# Fitting a minibinder to a ubiquinol-cytochrome c chaperone domain

The surface this binder covers is built from helices, with aromatic and aliphatic side chains lying among lysines, arginines and other polar groups. It belongs to a ubiquinol-cytochrome c chaperone domain-containing protein from Alphaproteobacteria, and the binder is a three-helix design of 93 residues.

Target sequence: MDLLRHFRPSPFEIAARQLYIAAVEQARNPLFYQSCGVPDTPDGRFDMIVIHVVLLLRRMKQDREATSALSQALFDLMFADMDQNLREMGVGDVSVGPRIKAMAKNFYGRLAAYDQALAADAPEGALEAALRRNLYRKSAPSIDLVAAVADYMRREAEALAAVATDDLCRAAVRFGTPPAVS

Starting binder: MEEVVKKFEKLEKKAEKLRKRFLKKGFSEKELKKIHKEAKELFEELLDAMDELIEAHKKAGDDPEAKKIYLVLKSIFAKLATKIILMILLTPN

This is the structural model for those sequences.
């Protein structure tokens, strides 16, 4: 059946979708919004998804050759999801070109900031600063709330580093409990 | 518009060549840093090409053929952006 052949995703595409769903489900955990002060807006919700995808992509960097197809599929899913959200927010077709350019540029800057801030040689407070700029934006959460999310990100990055590549490629990944700050 | 199409075709070829290097095994950290730098330069070229596409689209007005080309190249921009950004993120600075 030629038609059925055209609808069969590869194993890495299946795993990427499952990883993206896991990131989305974790990003929707109420604790981020109710306890950590993350803005409960479409922007804040998508920013939490971006954070979890950054953590997954950083893990894939540990075994770049084995995970290259997986990382590409995951990143393409997130980029397509972001583009779809902009269209549903009432952006007209004529203005989509300039917005998609700005989206790509801002997305790169955001991902690079988190990646650099999670590095072993990152300056003290770099991750917290990246969170204030890219997650909290104009809100002014207490230092304790920002620190709780930063510590969560560091903890999850460490846990993901210990996940075997074969498990990662099967999407056998579970994120830990978000911080409960009150 | 034809000049912008040729530019995007060239960018696709450059990105594919760079991605083949990026996927090779056994690279030193020095070679990966070189790929990182080249990917950043290629991303800037892609952004410039998108500016040219946006301008050419404005000049074409309501031309149906120009609109078709615009939509195709916008899609190609998205595919190239994800490939190039990922190469930057997954290589050392």
């Amino acid at each position: 059946m030629d038609l059925l052949r055209h609808f069969r995703p590869s194993p890495f595409e299946i795993a990427a979708r499952q990883l993206y769903i896991a990131a989305v489900e974790q990003a929707r955990n109420p604790l981020f919004y109710q306890s950590c002060g993350v803005p409960d807006t479409p922007d804040g919700r998508f920013d939490m998804i971006v954070i979890h995808v950054v953590l997954l992509l950083r893990r894939m960097k540990q075994d770049r050759e084995a995970t290259s197809a997986l990382s590409q599929a995951l990143f393409d899913l997130m980029f397509a999801d972001m583009d779809q959200n902009l269209r549903e927010m009432g952006v007209g077709d004529v203005s989509v070109g300039p917005r998609i350019k700005a989206m790509a540029k801002n997305f790169y800057g955001r991902l690079a900031a988190y990646d650099q801030a999670l590095a072993a040689d990152a300056p003290e407070g770099a991750l917290e600063a990246a969170l204030r700029r890219n997650l909290y934006r104009k809100s002014a959460p207490s230092i304790d709330l920002v620190a709780a999310v930063a510590d969560y990100m560091r903890r999850e990055a460490e846990a993901l580093a210990a996940v075997a590549t074969d498990d990662l490629c099967r999407a056998a990944v579970r994120f830990g409990t978000p911080p409960a700050v009150s | 518009m034809e000049e912008v199409v040729k530019k995007f075709e060239k960018l696709e070829k450059k990105a594919e060549k760079l991605r083949k290097r990026f996927l090779k095994k056994g690279f030193s950290e020095k070679e990966l840093k070189k790929i990182h730098k080249e990917a950043k330069e290629l991303f800037e070229e892609l952004l410039d090409a998108m500016d040219e596409l946006i301008e050419a689209h404005k000049k074409a007005g309501d031309d149906p053929e120009a609109k078709k080309i615009y939509l195709v190249l916008k899609s190609i921009f998205a595919k190239l952006a994800t490939k190039i950004i990922l190469m930057i993120l997954l290589t050392p600075n």

All structures and binding effects described here are model predictions, not experimental findings. Each step makes one or two mutations in the current lead, the best binder up to that point, and is judged against it. Only improvements are carried forward.

## Helix 3 and the end of helix 1

What does L86Y do? The binder's L86, on helix 3, rests against target residues L57, S71, Q72 and F75.

Result: The mutation is predicted to be strongly deleterious. Tyrosine hydrogen-bonds to the target's S71 and the backbone of its S68, but loses L57. A large, polar-tipped ring probably fits this site poorly, despite the added bonds.

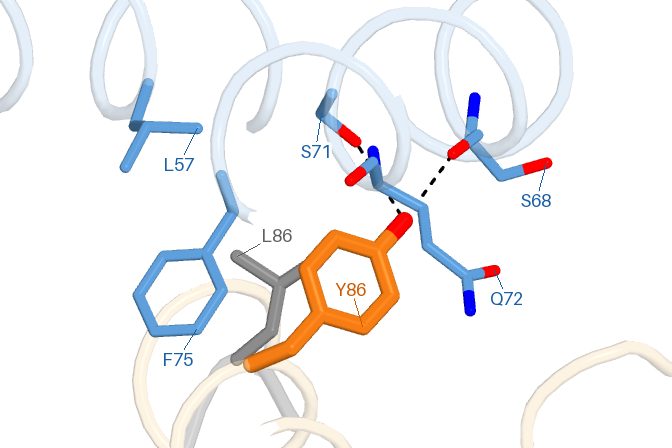
L86Y beside target L57, S68, S71, Q72 and F75, with the old side chain in gray, the new one in orange and target residues in blue. These views use one predicted model apiece and draw its polar contacts as dashes; the text goes by what most predictions agree on, which may be fewer bonds.

What about L23G? The binder's L23, at the end of helix 1, only grazes target R64, E65 and S68.

Result: This step is predicted to be neutral. Glycine keeps a faint contact with target R64, and the leucine side chain seems to contribute little.

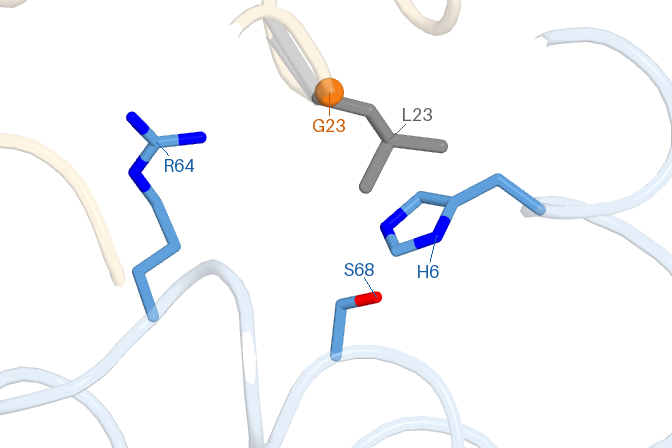
L23G near target H6, R64 and S68.

## Around the target's lysines

How does L47D/F77L fare? The binder's L47, on helix 2, lies against target K101 and K105, while its F77, on helix 3, meets I100, K101 and A104.

Result: The modelled interface is about as good as before. D47 forms salt bridges with the target lysines, while L77 keeps only I100. Better charge pairing might offset lost packing, but the pair does not separate those effects.

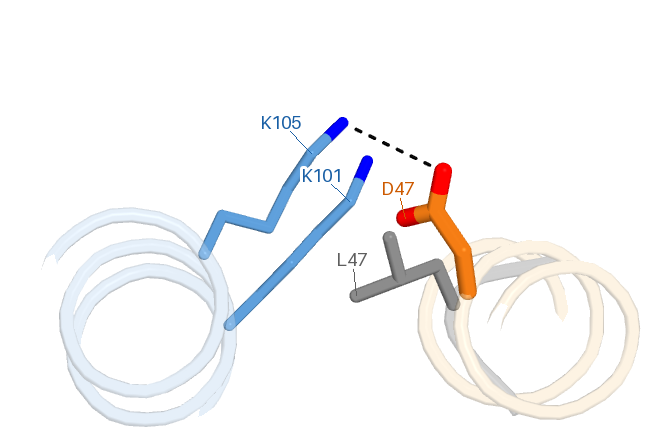
L47D with target K101 and K105.

What happens with D51V? The binder's D51, on helix 2, leans on target K101 and forms a salt bridge with it.

Result: The change is expected to hurt. Valine still touches target K101 but cannot pair with its charge, a likely cost. Binder E44 and D48 gain salt bridges to target K105 and K101 respectively, yet binder F43 and M50 lose packing.

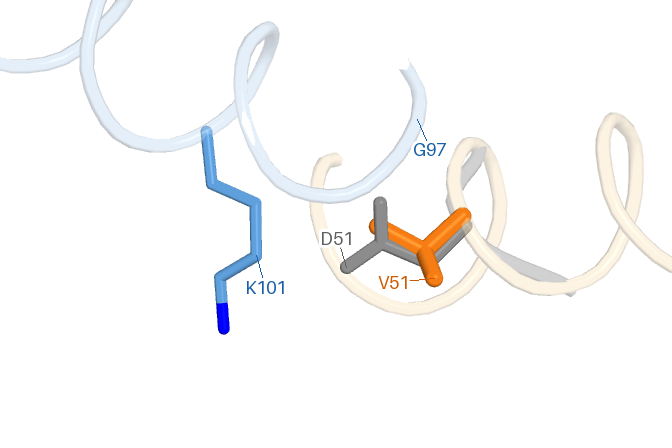
D51V near target G97 and K101, with the old binder laid onto the new pose.

What comes of M50Q/L86H? The binder's M50, on helix 2, contacts target G97 and K101, and its L86 sits among target L57, S71, Q72 and F75.

Result: This variant is a poorer predicted binder. Q50 keeps target K101 but loses G97. H86 hydrogen-bonds to target S71 and Q72 while giving up L57 and F75. Trading hydrophobic contact for polar groups may be the problem, at either position or both.

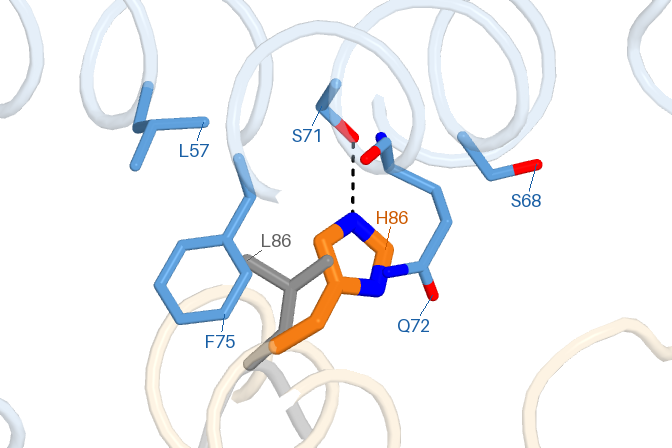
L86H among target L57, S68, S71, Q72 and F75.

## The binder's C-terminal end

Does N93I change anything? The binder's terminal N93 has no lasting contact with the target.

Result: By the model, binding is about as likely as before. Isoleucine reaches target Q116, and binder T82 gains a hydrogen bond to target Q72. A contact at a presumably mobile chain end may be worth little.

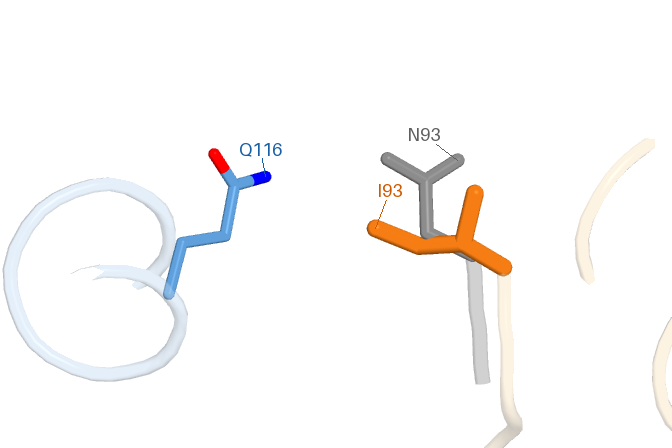
N93I beside target Q116.

What does L86I do? It moves the branch point of the binder leucine that touches target L57, S71, Q72 and F75.

Result: The modelled interface improves, and this variant becomes the current lead. I86 keeps those partners except L57. Elsewhere, binder F22 meets target S68, binder L32 meets target R64, and the backbone of binder T82 bonds to target Q72. Isoleucine may let the helices settle differently while keeping the site aliphatic.

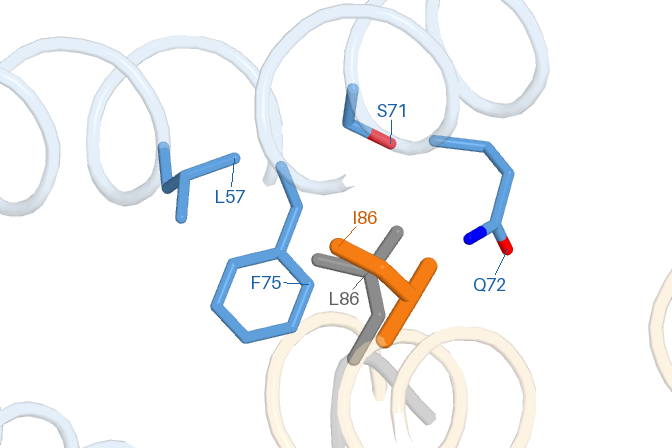
L86I with target L57, S71, Q72 and F75.

How does I86M/L89E compare? In the current lead, I86 touches target S71, Q72 and F75, and L89, a turn along helix 3, touches target L111.

Result: The pair is predicted to be neutral. M86 adds contact with target L57. E89 stays against target L111 and forms a salt bridge with K61, but also sits near the target's negatively charged D115. Gains and repulsion may cancel.

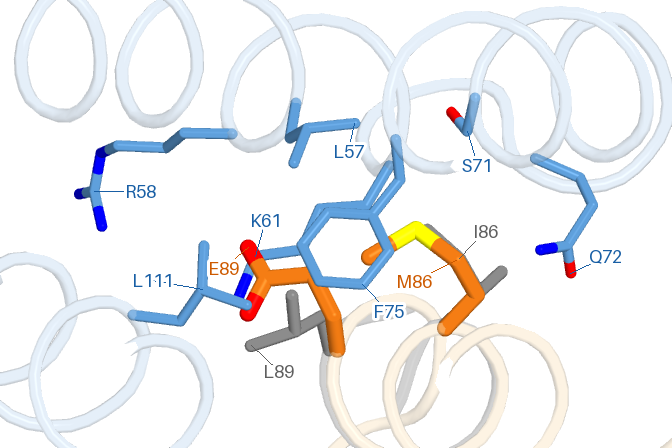
I86M/L89E among target L57, R58, K61, S71, Q72, F75 and L111.

## Along helices 2 and 3

What is the effect of M50W? The binder's methionine lies over target G97 and K101.

Result: The modelled interface deteriorates sharply. Tryptophan adds contact with target I100 and a hydrogen bond to the G97 backbone. However, binder F22, F43 and I54 lose target S68, Y108 and P98 respectively, which suggests that the bulky ring shifts the whole binder.

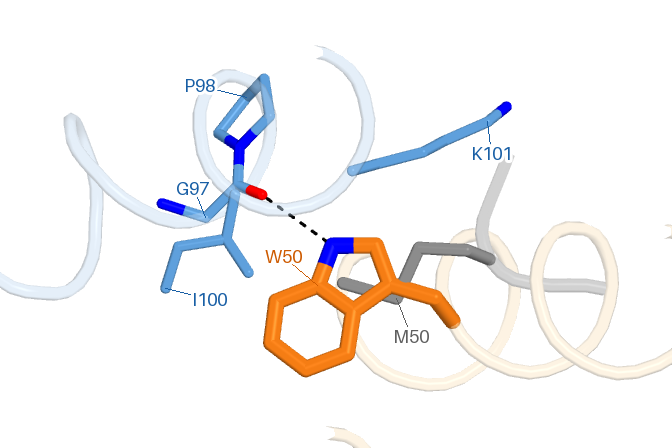
M50W beside target G97, P98, I100 and K101.

What about F77N/T82W, both on helix 3? The binder's F77 covers target I100, K101 and A104. Its T82 touches target F75 and F79 and hydrogen-bonds to Q72 and D76.

Result: Together they are expected to hurt. N77 bonds to target D83 but retains only I100 of its old partners. W82 keeps the target phenylalanines without the hydrogen bonds, and binder Y70 loses its bond to the backbone of target G97. Either mutation could be responsible.

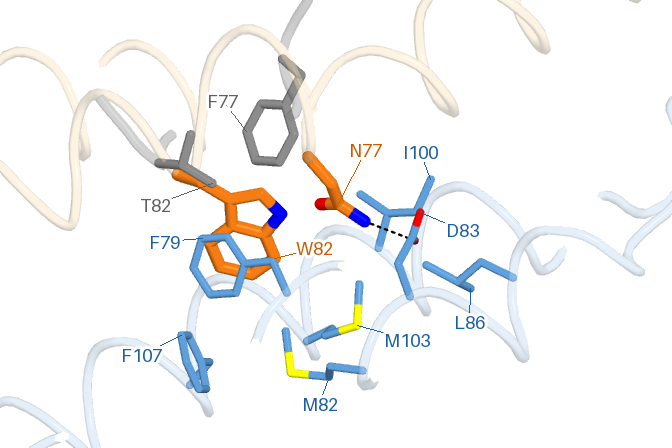
F77N/T82W with the target's F79, M82, D83, L86, I100, M103 and F107.

How does L32Q fare? The binder's L32, early in helix 2, rests on target R64.

Result: It is expected neither to help nor to hurt. Glutamine makes no persistent contact with the target, so this bit of packing appears dispensable.

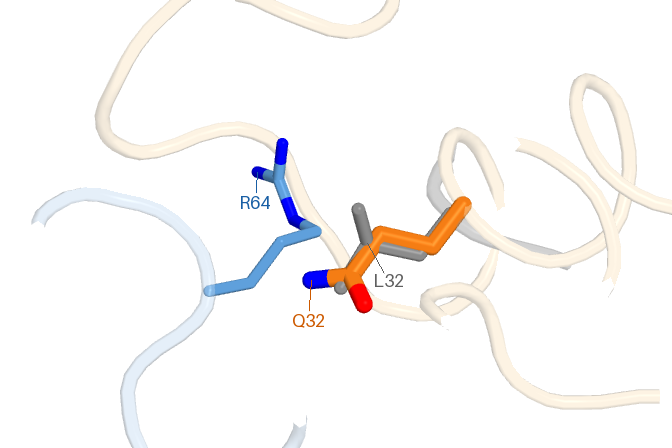
L32Q near target R64.

What happens with I88H? The binder's I88, on helix 3, sits against target Y108.

Result: The mutation is predicted to be beneficial and joins L86I in the current lead. Histidine stays against target Y108 and also hydrogen-bonds to it, plausibly suiting both the ring and the polar character of tyrosine. Binder I86 and L89 now reach target L57, and the L89 backbone bonds to target K61, although binder L32 leaves target R64.

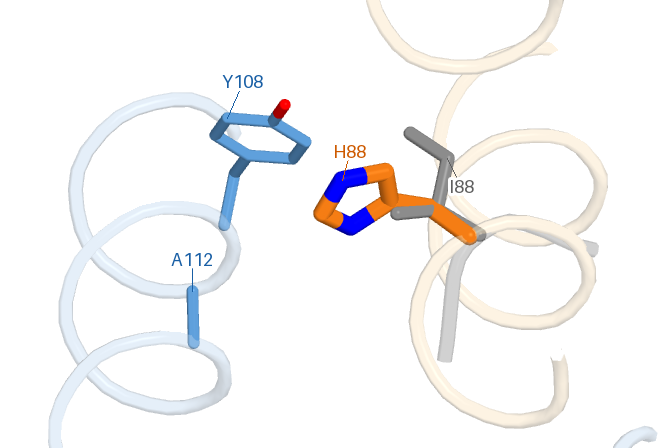
I88H with target Y108 and A112.

What does F77I do? The binder's phenylalanine spans target I100, K101 and A104.

Result: This variant is less likely to bind, by the model. Isoleucine only brushes target I100, and binder K74 ends up near the like charge of target R99. Lost reach is a likely cause. Leucine also covered less here, though its companion L47D may have masked the cost.

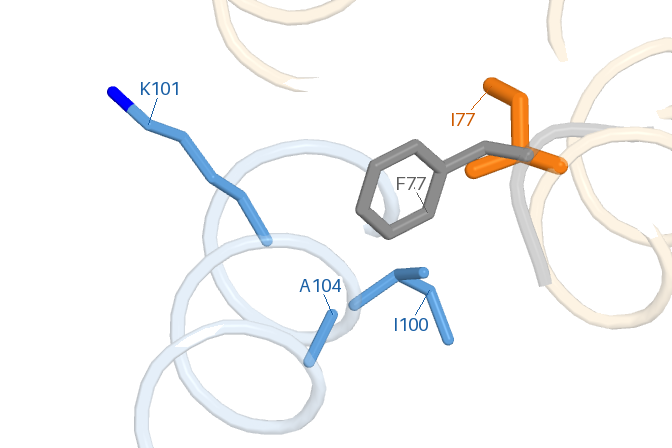
F77I beside target I100, K101 and A104.

## The first loop and the helices around it

What comes of K24L/F43E? The binder's loop residue K24 skims target R64 and E65, while its F43, on helix 2, nestles against target A104, K105 and Y108.

Result: The pair is predicted to be severely deleterious. The model cannot place the binder with confidence, so there are no new contacts to read. Replacing a well-packed ring with a charge is the more obvious suspect, but F43E is not tested alone.

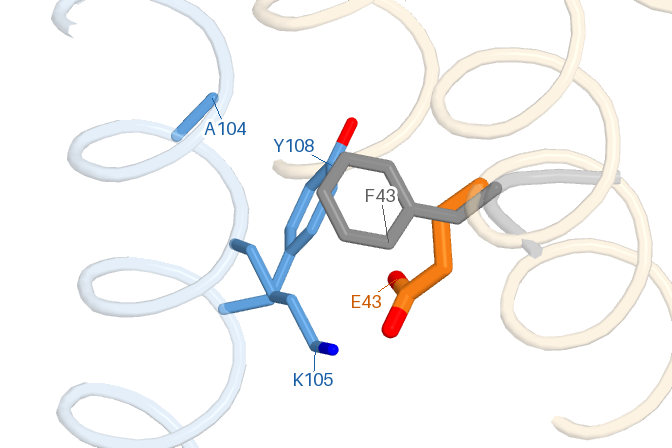
F43E with target A104, K105 and Y108.

How does L71V/K83L compare? On binder helix 3, L71 has no regular target partner, and K83 lightly touches target Q72.

Result: This is a far poorer predicted binder. Neither new side chain holds a target contact. Binder K79 gains a salt bridge with target D76, while binder F22 loses target S68, and the backbones of binder G26 and T82 lose bonds to target E65 and Q72. These shifts do not readily explain so large a drop.

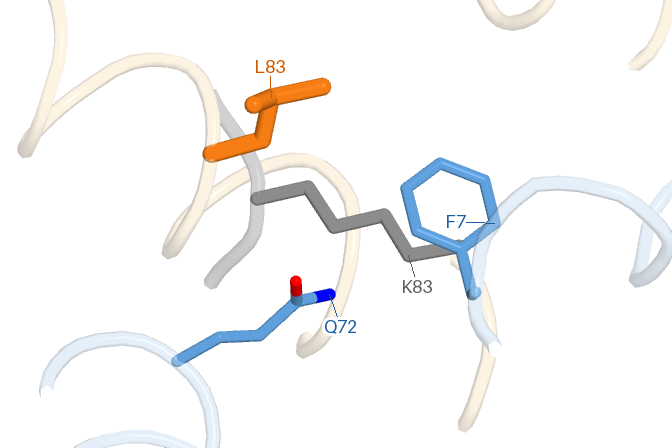
K83L near target F7 and Q72.

What is the effect of F27L/L89M? The binder's loop residue F27 makes no sustained target contact. Its L89 touches target L57, L111 and D115 and bonds through its backbone to K61.

Result: The pair is expected to help, and both mutations enter the current lead. M89 touches target R58 as well as L57, L111 and D115, while L27 only grazes target R64 and E65. Target R64 also gains a backbone bond from binder K24 and contact with binder L32. Methionine's reach, a resettled loop or both could account for the gain.

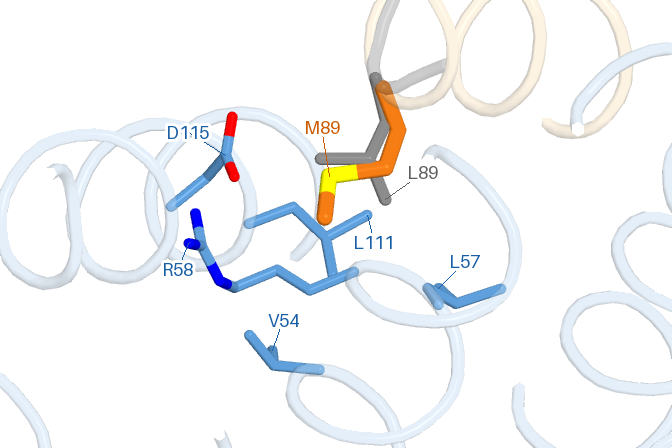
L89M among target V54, L57, R58, L111 and D115.

What about F22Y/K83A? The binder's F22, on helix 1, lies against target R64 and S68 and bonds to R64 through its backbone. Binder K83 just reaches target Q72.

Result: The modelled interface deteriorates. Y22 keeps target R64 but loses S68, and A83 remains marginal to target Q72. Binder L32 leaves target R64, and the backbone bonds from binder G26 and T82 disappear, as they did with L71V/K83L. That overlap hints at an indirect role for binder K83, though neither step isolates it.

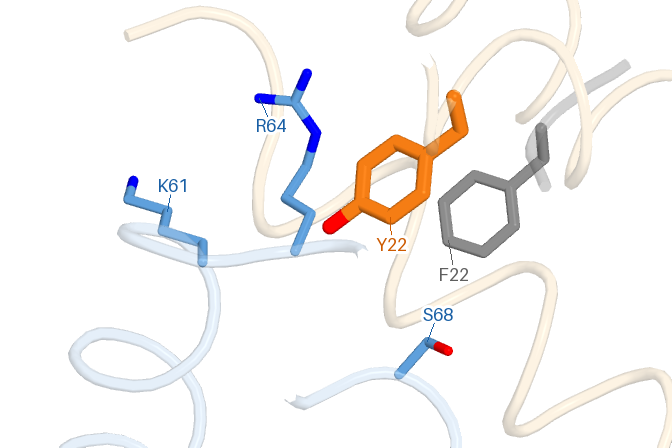
F22Y with target K61, R64 and S68.

## The whole interface

The best design carries F27L/L86I/I88H/L89M. It is a far better predicted binder than the start, with a confidently modelled interface.

Final binder: MEEVVKKFEKLEKKAEKLRKRFLKKGLSEKELKKIHKEAKELFEELLDAMDELIEAHKKAGDDPEAKKIYLVLKSIFAKLATKIIIMHMLTPN

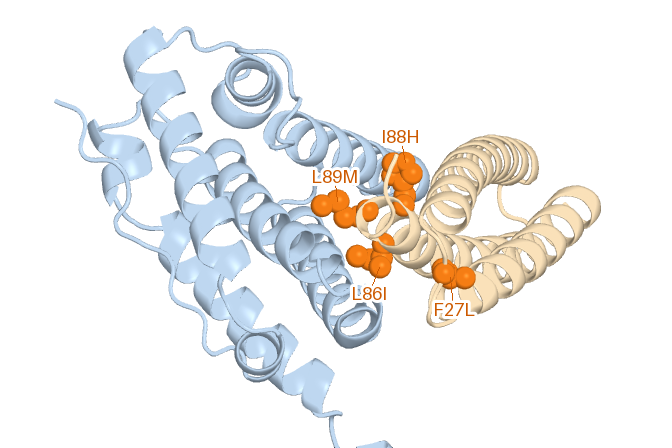
The final complex, with the target in pale blue, the binder in pale orange and the side chains that differ from the start as orange spheres.

On binder helix 3, the predictions favor an aliphatic residue at 86, best of all isoleucine, against target S71, Q72 and F75. They favor histidine at 88, which both touches and hydrogen-bonds to target Y108, and phenylalanine at 77 to span target I100, K101 and A104. Threonine at 82, lysine at 83, methionine at 89 and leucine at loop position 27 also look preferable, though only on the evidence of paired mutations.

On binder helix 2, the predictions favor flexible methionine at 50, aspartate at 51 to pair with target K101, and probably phenylalanine at 43 beside target Y108. Binder F22 and the following loop hold target R64 and E65, partly through backbone bonds, while binder positions 23, 32 and 93 tolerate the changes tried.

The model disfavors tyrosine at 86, tryptophan at 50, valine at 51 and isoleucine at 77. The two bulky rings each add hydrogen bonding and still fare much worse, whereas H88 adds its bond with the local packing intact. On this surface, the predictions favor new polar contacts that preserve the existing fit.